# Side-chain substitutions in a minibinder directed at an N-acetyltransferase domain

A methionine on a strand of the target joins nearby leucine, phenylalanine and valine side chains in a hydrophobic patch, bordered by a polar helix, an asparagine-tyrosine loop and a lysine-rich segment. The target is an N-acetyltransferase domain-containing protein from Paracoccaceae, and the sequence shown may be a single domain of it.

Target sequence: MYLETERLVINNLSLNDLQFLTDLDSDPVVRKFIDGKVKNFDETRQYISENIDSYLQLGFGRYAVRSKEDLNPIGICGFLMENYGVDFGYRFSQSAWGRGIAKEAANSVIKYGCDQLKLKKIVGIVLPDNIASEKILISSGFTFVSMDEVWGKTIKKYEIKN

Starting minibinder, 78 residues: MKTPEEIFEELLSKARDGKLDLETAIKILEKFDLTDKDAEKILNLFAKAFKHGYSPTEARRIFMIIKVALFRVLDESN

Predicted complex (target, then binder):
């Protein structure tokens, strides 16, 4: 896949992104808003391999989000099949926070998922205190469904029905 | 009418016999009018079964087969 926005290029994640994603997922501040567990190099390689398998088997996965200026990755955004359905999620380097980048990526990727992938239902999960992420889901068209427990944590569950 | 638990046991039996591939999983699952909640329960049951005594590689392979089969069956039902 390939998407362009005002500031971003979004395309398939590959093993060339391994060092970037290792750096991202070793940051406990980044992981705090996901499941609180950092990942090492080998765990990250396995994550990328499973994501590539998802592209092949399901036609979707998490995508690399790159700055248009230098094409360096600054985060990931996209879809994974989770136990509760097709999950939309993202995470970005701290240097990208507070610049509207996550919202710009989310809007483009959600539109791709609805319009091109024809996904019938997309789930977004946020920790209750992650107000910024919740606002991005709402602005991308998600509506609140319930409070649930995922990975032993209470979460807010949001959905888009396409 | 089988429950999600009964469907899980059938799939797990095929996996233990080395007979679970994508085509087999779809054939088992498409017999039923599964909901998103049924699918979630089946996947949660597999997660519990694989916590102990299974290799990470084999567990991941079986999970991918079940996830793809459920996605395709639910997509066809909608």
């Amino acid at each position: 896949m390939y998407l362009e926005t005002e500031r971003l290029v979004i395309n398939n994640l590959s093993l060339n992104d391994l060092q970037f994603l290792t750096d991202l997922d070793s940051d406990p501040v980044v992981r705090k808003f996901i499941d609180g567990k950092v990942k090492n190099f080998d765990e990250t390689r396995q994550y990328i391999s499973e994501n590539i398998d998802s592209y092949l088997q399901l036609g979707f996965g998490r995508y690399a989000v790159r700055s248009k200026e230098d094409l360096n990755p600054i985060g990931i955004c996209g879809f994974l099949m989770e136990n509760y359905g097709v999950d939309f999620g993202y995470r970005f380097s701290q240097s990208a926070w507070g610049r509207g980048i996550a919202k710009e990526a989310a809007n483009s990727v959600i539109k791709y998922g609805c319009d091109q992938l024809k996904l019938k239902k997309i789930v977004g999960i946020v920790l209750p205190d992650n107000i910024a992420s919740e606002k991005i889901l709402i602005s991308s068209g998600f509506t609140f469904v319930s409070m649930d427990e995922v990975w032993g944590k209470t979460i807010k569950k949001y959905e888009i029905k396409n | 009418m089988k429950t999600p638990e009964e469907i899980f046991e059938e799939l797990l039996s095929k996996a233990r016999d080395g007979k679970l591939d994508l085509e087999t999983a779809i054939k088992i699952l498409e017999k039923f009018d599964l909901t998103d909640k049924d699918a979630e329960k089946i996947l949660n049951l597999f997660a519990k079964a694989f916590k102990h005594g299974y290799s990470p590689t084999e567990a991941r392979r079986i999970f991918m087969i079940i996830k793809v089969a459920l996605f395709r069956v639910l997509d066809e039902s909608n």

None of these binders has been made or assayed, so all structures and binding outcomes are computational predictions.

In the starting model, binder helix 4 sets Phe71 on the hydrophobic patch, Val68 against target Leu58 and Lys67 against target Met81, while helix 3 meets the loop bearing target Asn83 and Tyr84. Each trial alters the template, meaning the best design so far, and is compared with it. All substitutions are in the binder.

Trial 1. A47M lengthens an alanine that grazes target Asn83, and F71Y adds a hydroxyl to the ring lying against target Leu58, Phe60, Met81, Val86 and Leu119. Predicted affinity is about the same, and the template stays. Met47 only brushes target Asn83 and Trp151, while Tyr71 keeps the patch except for Leu119, suggesting that a similar ring is tolerated.

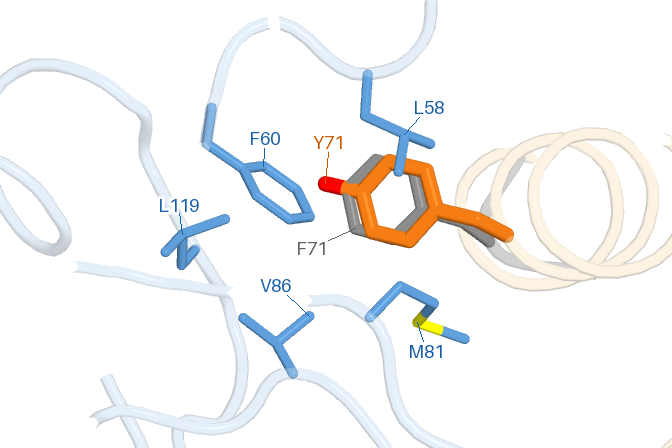
F71Y beside target Leu58, Phe60, Met81, Val86 and Leu119, with the old side chain gray, the new one orange and target residues blue. Only one of the repeated predictions is pictured each time, with dashes for its possible hydrogen bonds; a bond that most other predictions lack is treated as absent in the text.

Trial 2. R60K replaces a helix 4 arginine that rests against target Gln46 and forms a salt bridge with Glu50. Predicted affinity hardly moves, so Arg60 remains. The lysine touches Glu50 without the bridge, which implies that this ion pair adds little.

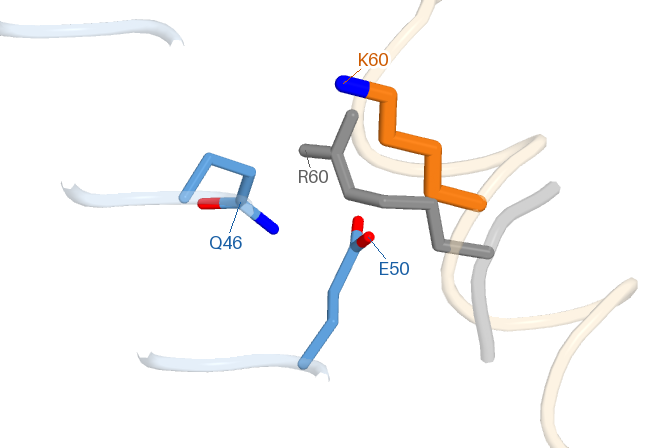
R60K with target Gln46 and Glu50.

Trial 3. E40F replaces the helix 3 glutamate lying against target Asn83 and Tyr84, and F71R replaces the ring on the hydrophobic patch. Predicted affinity falls, and the pair is dropped. The binder cannot be placed reliably. A charge among nonpolar side chains is probably costly, though the bulk of Phe40 may also contribute.

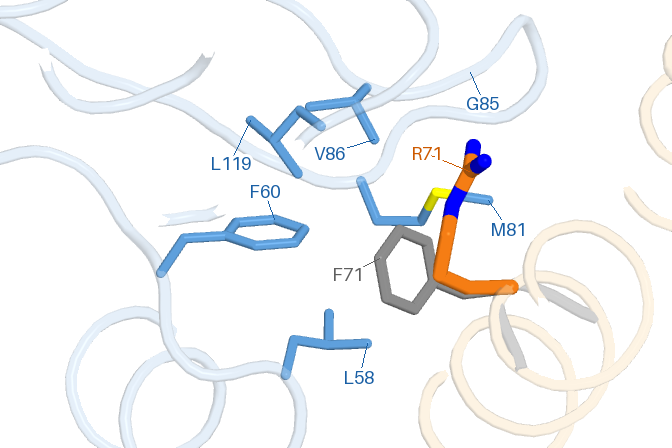
F71R, laid onto the template's pose, with target Leu58, Phe60, Met81, Val86 and Leu119.

Trial 4. E40P changes the same neighbor of target Asn83 and Tyr84, while R60N shortens the partner of target Gln46 and Glu50. Predicted affinity is lower, and neither is kept. No dependable binding geometry emerges. Proline lacks the amide hydrogen used in helical bonding and may distort helix 3, but its effect is not isolated.

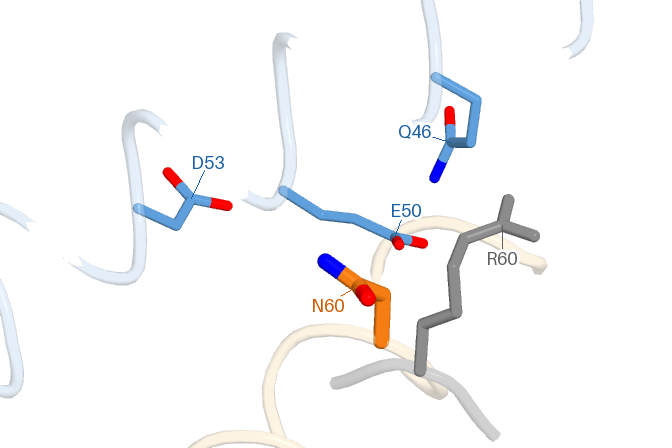
R60N with target Gln46, Glu50 and Asp53.

Trial 5. E40V and F63L alter residues that touch target Asn83, the latter only faintly, and F71I puts a branched aliphatic group in place of the ring on the patch. With predicted affinity lower, the template stands. The new contacts are uncertain. Valine and isoleucine are weaker helix formers, and isoleucine would cover less of the patch; either factor could matter.

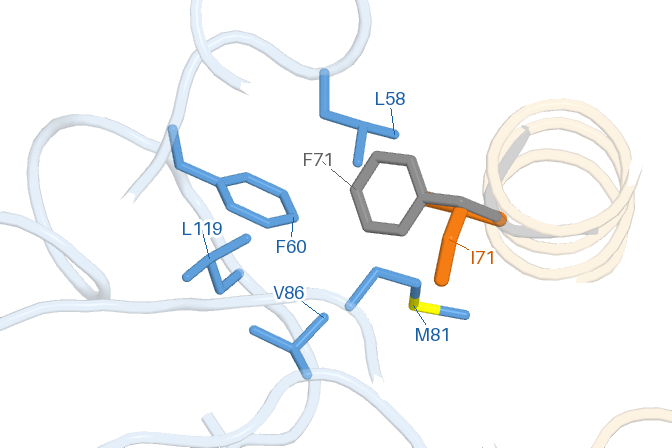
F71I, laid onto the template's pose, with target Leu58, Phe60, Met81, Val86 and Leu119.

Trial 6. M64F replaces a helix 4 methionine in marginal contact with target Glu50, Asp53, Ser54 and Gln57. Predicted affinity rises, and the variant becomes the template. Phe64 settles against Asp53, Ser54 and Gln57. Although these residues are polar, their helix probably offers a surface that a broad, rigid ring covers better than a flexible chain does.

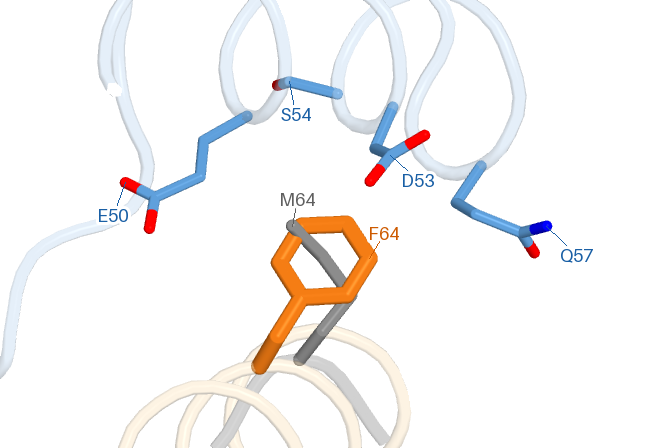
M64F with target Glu50, Asp53, Ser54 and Gln57.

Trial 7. L43M changes a helix 3 contact with target Asn83, F71L changes the ring on the patch, and D75E lengthens a helix 4 residue whose backbone hydrogen-bonds to target Lys120. Predicted affinity falls sharply, and all are discarded. The model gives no trustworthy placement. Loss of the aromatic ring is a plausible cause, consistent with trials 3 and 5, but the other substitutions cannot be excluded.

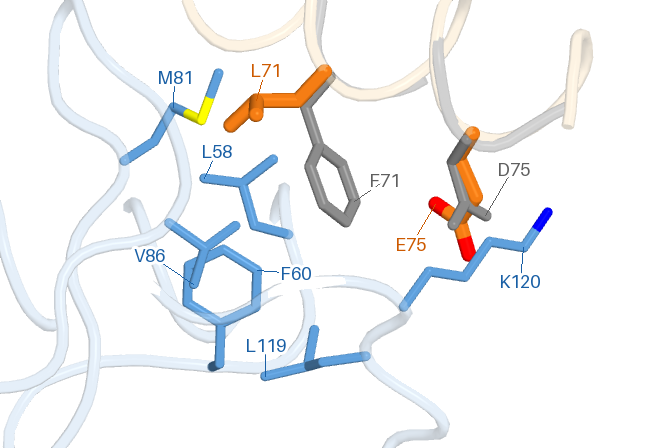
F71L and D75E, laid onto the template's pose, with target Leu58, Phe60, Met81, Val86, Leu119 and Lys120.

Trial 8. E58G, D75Q and E76A neutralize acidic residues on helix 4, of which only Asp75 steadily contacts the target, through its backbone bond to Lys120. Predicted affinity is higher, and all three enter the template. Gln75 keeps that bond, lies against Lys120 and hydrogen-bonds to the backbone of target Lys118. Ala76 grazes Lys120, while binder Asn78 loses a backbone bond to it. A closer fit to this loop may explain the gain, though the credit belongs to the set.

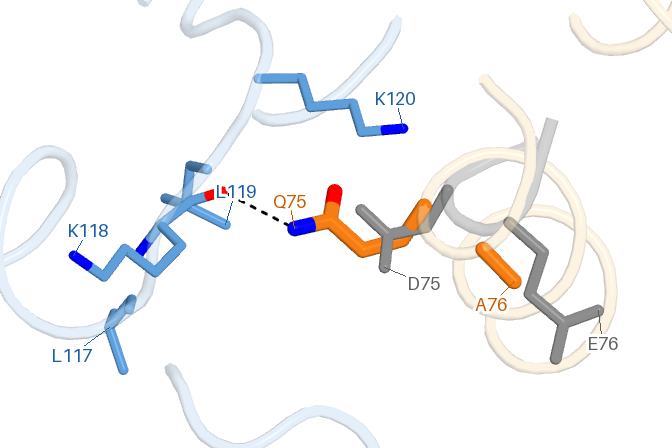
D75Q and E76A with target Leu117, Lys118, Leu119 and Lys120.

Trial 9. E10D shortens a helix 1 residue with no lasting target contact, and L22P replaces a helix 2 leucine that skims target Gln57. Predicted affinity is essentially unchanged, and neither is adopted. Neither new residue engages the target, and binder Arg72 loses a hydrogen bond to Gln57, apparently at little net cost.

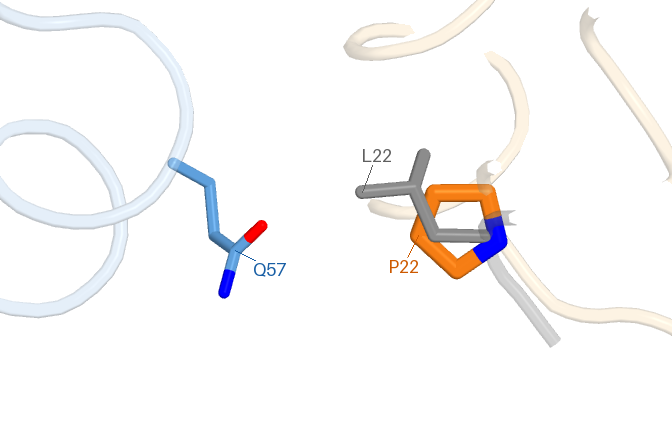
L22P with target Gln57.

Trial 10. E40G removes the side chain facing target Asn83 and Tyr84, and F64S replaces the ring against target Asp53, Ser54 and Gln57. A large fall in predicted affinity leaves the template in place. The binder's position is unresolved. Both small residues presumably give up packing surface, and glycine may also loosen helix 3.

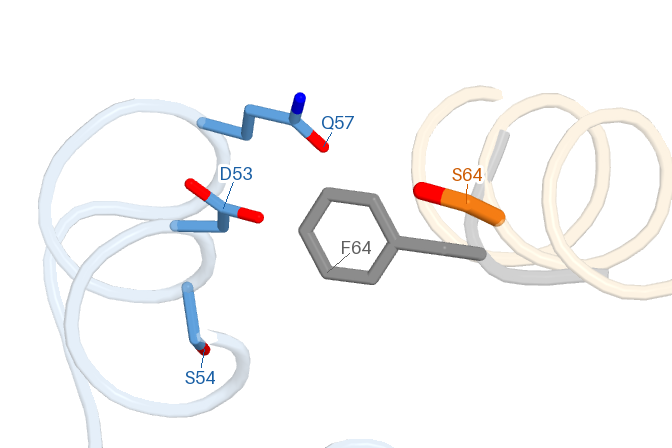
F64S with target Asp53, Ser54 and Gln57.

Trial 11. E40V again alters the contact with target Asn83 and Tyr84, now alongside A76S and S77A; Ala76 brushes target Lys120, and the backbone of Ser77, in the terminal loop, bonds to it. Predicted affinity is far lower, so none is retained. No reliable contacts can be read. Every variant lacking Glu40 has lost ground, which casts suspicion on that position, although it is never changed alone.

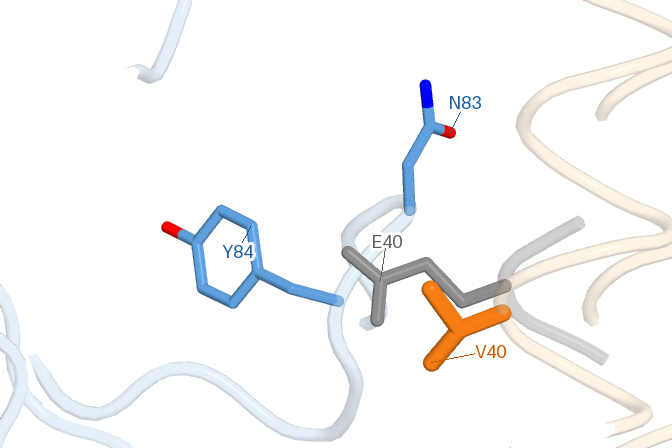
E40V with target Asn83 and Tyr84.

Trial 12. E10D, away from the interface, is paired with F63M, at a helix 4 ring that lightly touches target Asn83. Predicted affinity rises, and both pass into the template. Asp10 makes no steady contact and Met63 remains marginal, so the contacts do not explain the gain. Trial 9 hints that F63M matters more, without establishing it.

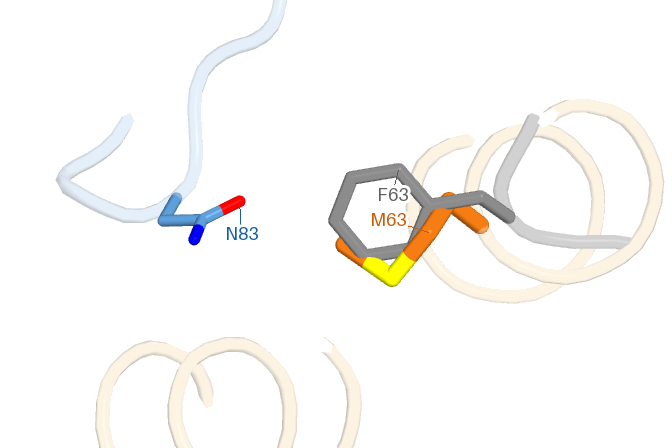
F63M with target Asn83.

Trial 13. F50L on helix 3 and L70V on helix 4 shrink hydrophobic residues that have no persistent target contact. The variant has higher predicted affinity and takes over as the template. Leu50 stays off the target, and Val70 just reaches target Met81. So faint a contact explains little; adjusted packing between the binder's helices is one possibility.

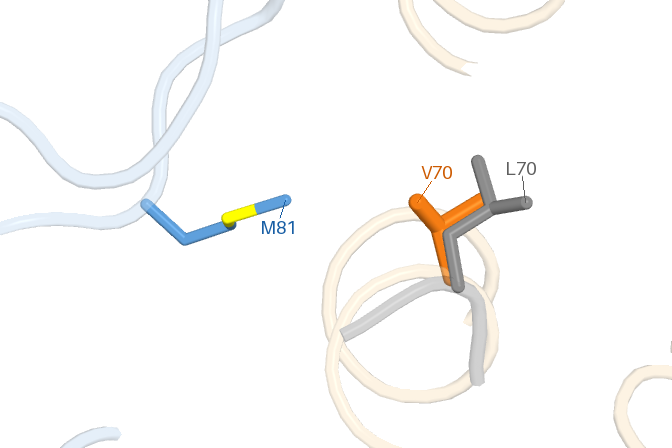
L70V with target Met81.

Trial 14. K14Y on helix 1 and D38S on helix 3 replace charged residues that do not steadily touch the target. Predicted affinity holds roughly level, and the template is unchanged. The new side chains also stay clear of the interface, which probably accounts for the result.

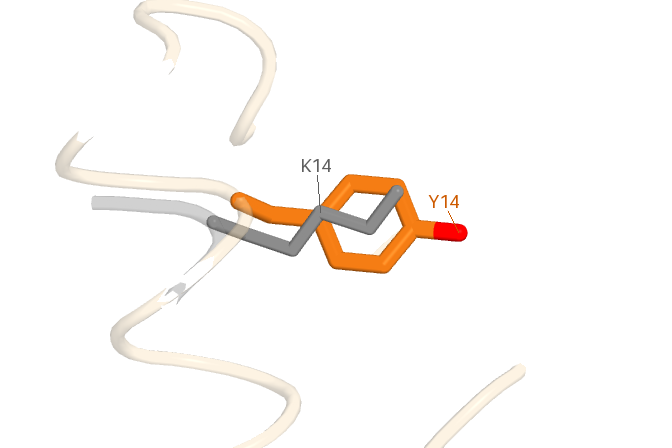
K14Y, with no target residue near enough to be drawn.

Trial 15. L43F enlarges the leucine resting against target Asn83. Predicted affinity falls, and Leu43 stays. Phe43 reaches target Met81 as well as Asn83, and binder Lys67 gains a hydrogen bond to Asn83. These added contacts do not explain the loss, but the ring may crowd a space better suited to leucine.

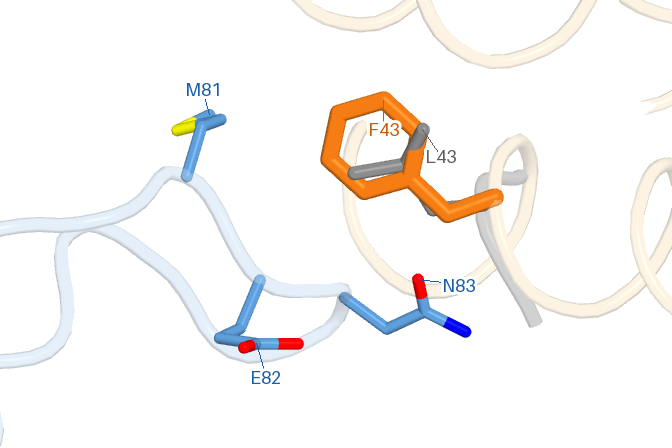
L43F with target Met81, Glu82 and Asn83.

Trial 16. F71Q puts an amide in place of the ring on the patch, and R72Q replaces the adjacent arginine, which hydrogen-bonds to the backbone and side chain of target Gln57. Predicted affinity is much lower, and both are set aside. Gln71 still touches target Leu58, Phe60 and Met81 but loses Val86 and Leu119, while Gln72 keeps only the bond to the Gln57 backbone. Incomplete, polar coverage of the patch probably compounds the lost hydrogen bond.

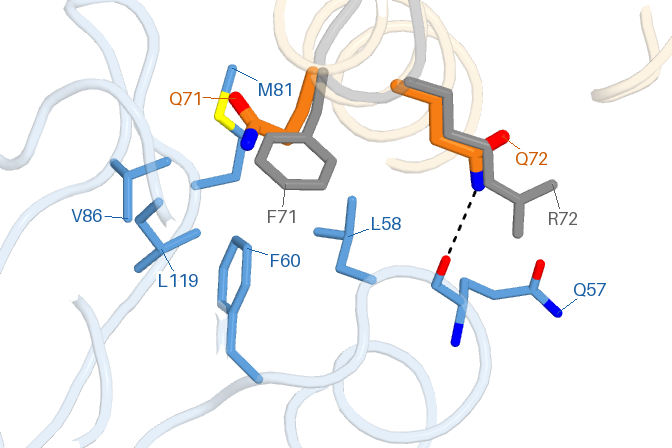
F71Q and R72Q with target Gln57, Leu58, Phe60, Met81, Val86 and Leu119.

Trial 17. D36Q neutralizes the helix 3 aspartate that forms a salt bridge with target Lys121, and R72L replaces the arginine bonded to target Gln57. The template is kept, as predicted affinity falls. Gln36 bonds instead to the backbone of target Tyr84, Leu72 has no steady contact, and binder Lys67 loses its bond to the backbone of target Met81. The new bond seems insufficient to offset these losses.

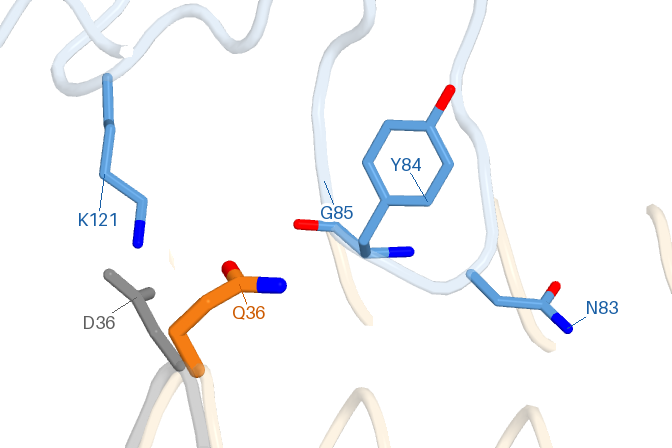
D36Q with target Asn83, Tyr84, Gly85 and Lys121.

Trial 18. E30K reverses a helix 2 charge outside the interface, and S77Q changes the serine whose backbone bonds to target Lys120. There is little change in predicted affinity, and neither is carried forward. Lys30 finds no partner and Gln77 preserves the bond, as expected for a contact made by the main chain.

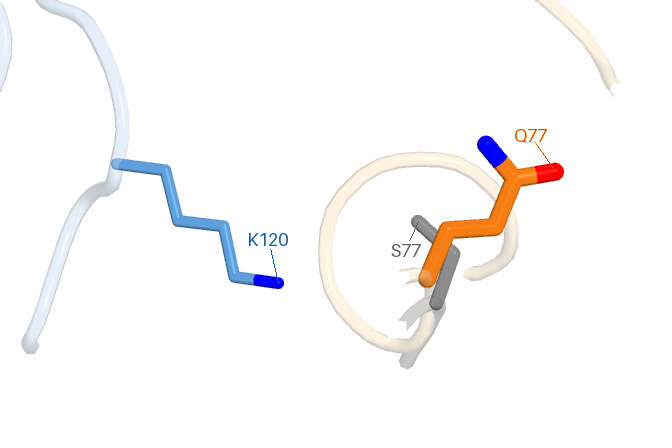
S77Q with target Lys120.

Trial 19. M1G at the amino terminus and F46L on helix 3 alter residues without steady target contacts, while R60K changes the salt-bridge partner of target Glu50. Predicted affinity is comparable, and the template stands. Gly1 and Leu46 stay off the target, and this time Lys60 keeps the bridge. Binder Val70 sits more firmly on target Met81, perhaps offsetting the hydrogen bonds lost from binder Lys67 to the Met81 backbone and from binder Arg72 to target Gln57.

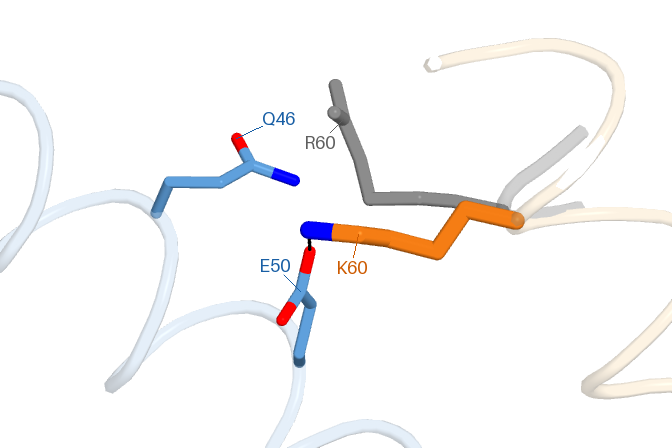
R60K with target Gln46 and Glu50.

The best design overall comes from trial 13 and carries E10D, F50L, E58G, F63M, M64F, L70V, D75Q and E76A. Its predicted affinity is far higher than that of the starting design, and its interface is modelled with confidence.

Final sequence: MKTPEEIFEDLLSKARDGKLDLETAIKILEKFDLTDKDAEKILNLFAKALKHGYSPTGARRIMFIIKVAVFRVLQASN

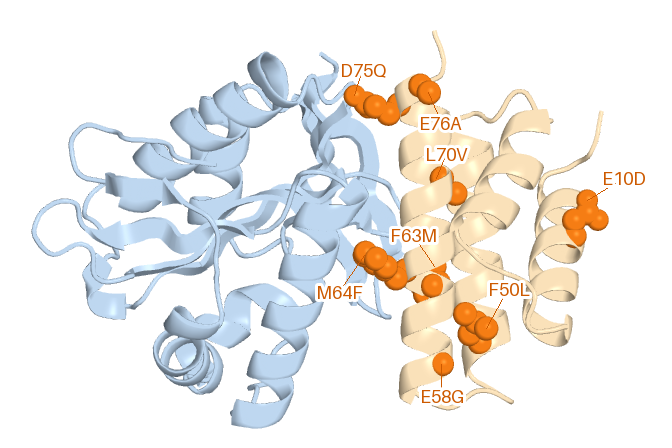
The final complex, with the target pale blue, the binder pale orange and side chains that differ from the start as orange spheres.

The predictions favor a binder whose helix 4 presents two aromatic rings: Phe71 on target Leu58, Phe60, Met81, Val86 and Leu119, and Phe64 against target Asp53, Ser54 and Gln57. Phe64 is the only gain traced to a single substitution. Around these rings, binder Val68 covers target Gln57 and Leu58, while the long polar side chains of binder Lys67, Arg72 and Gln75 bond to the target backbone at Met81, Gln57 and Lys118, respectively. On helix 3, the favored arrangement keeps acidic Asp36 opposite target Lys121, with Glu40, a moderately sized Leu43 and hydrogen-bonding Asn44 around target Asn83.

Binder position 60 accepts arginine or lysine, position 77 serine or glutamine, and position 71 appears to tolerate tyrosine. The predictions disfavor phenylalanine at position 43. On the less direct evidence of combined substitutions, they also argue against a nonaromatic residue at 71, serine at 64, and replacing Asp36, Glu40 or Arg72.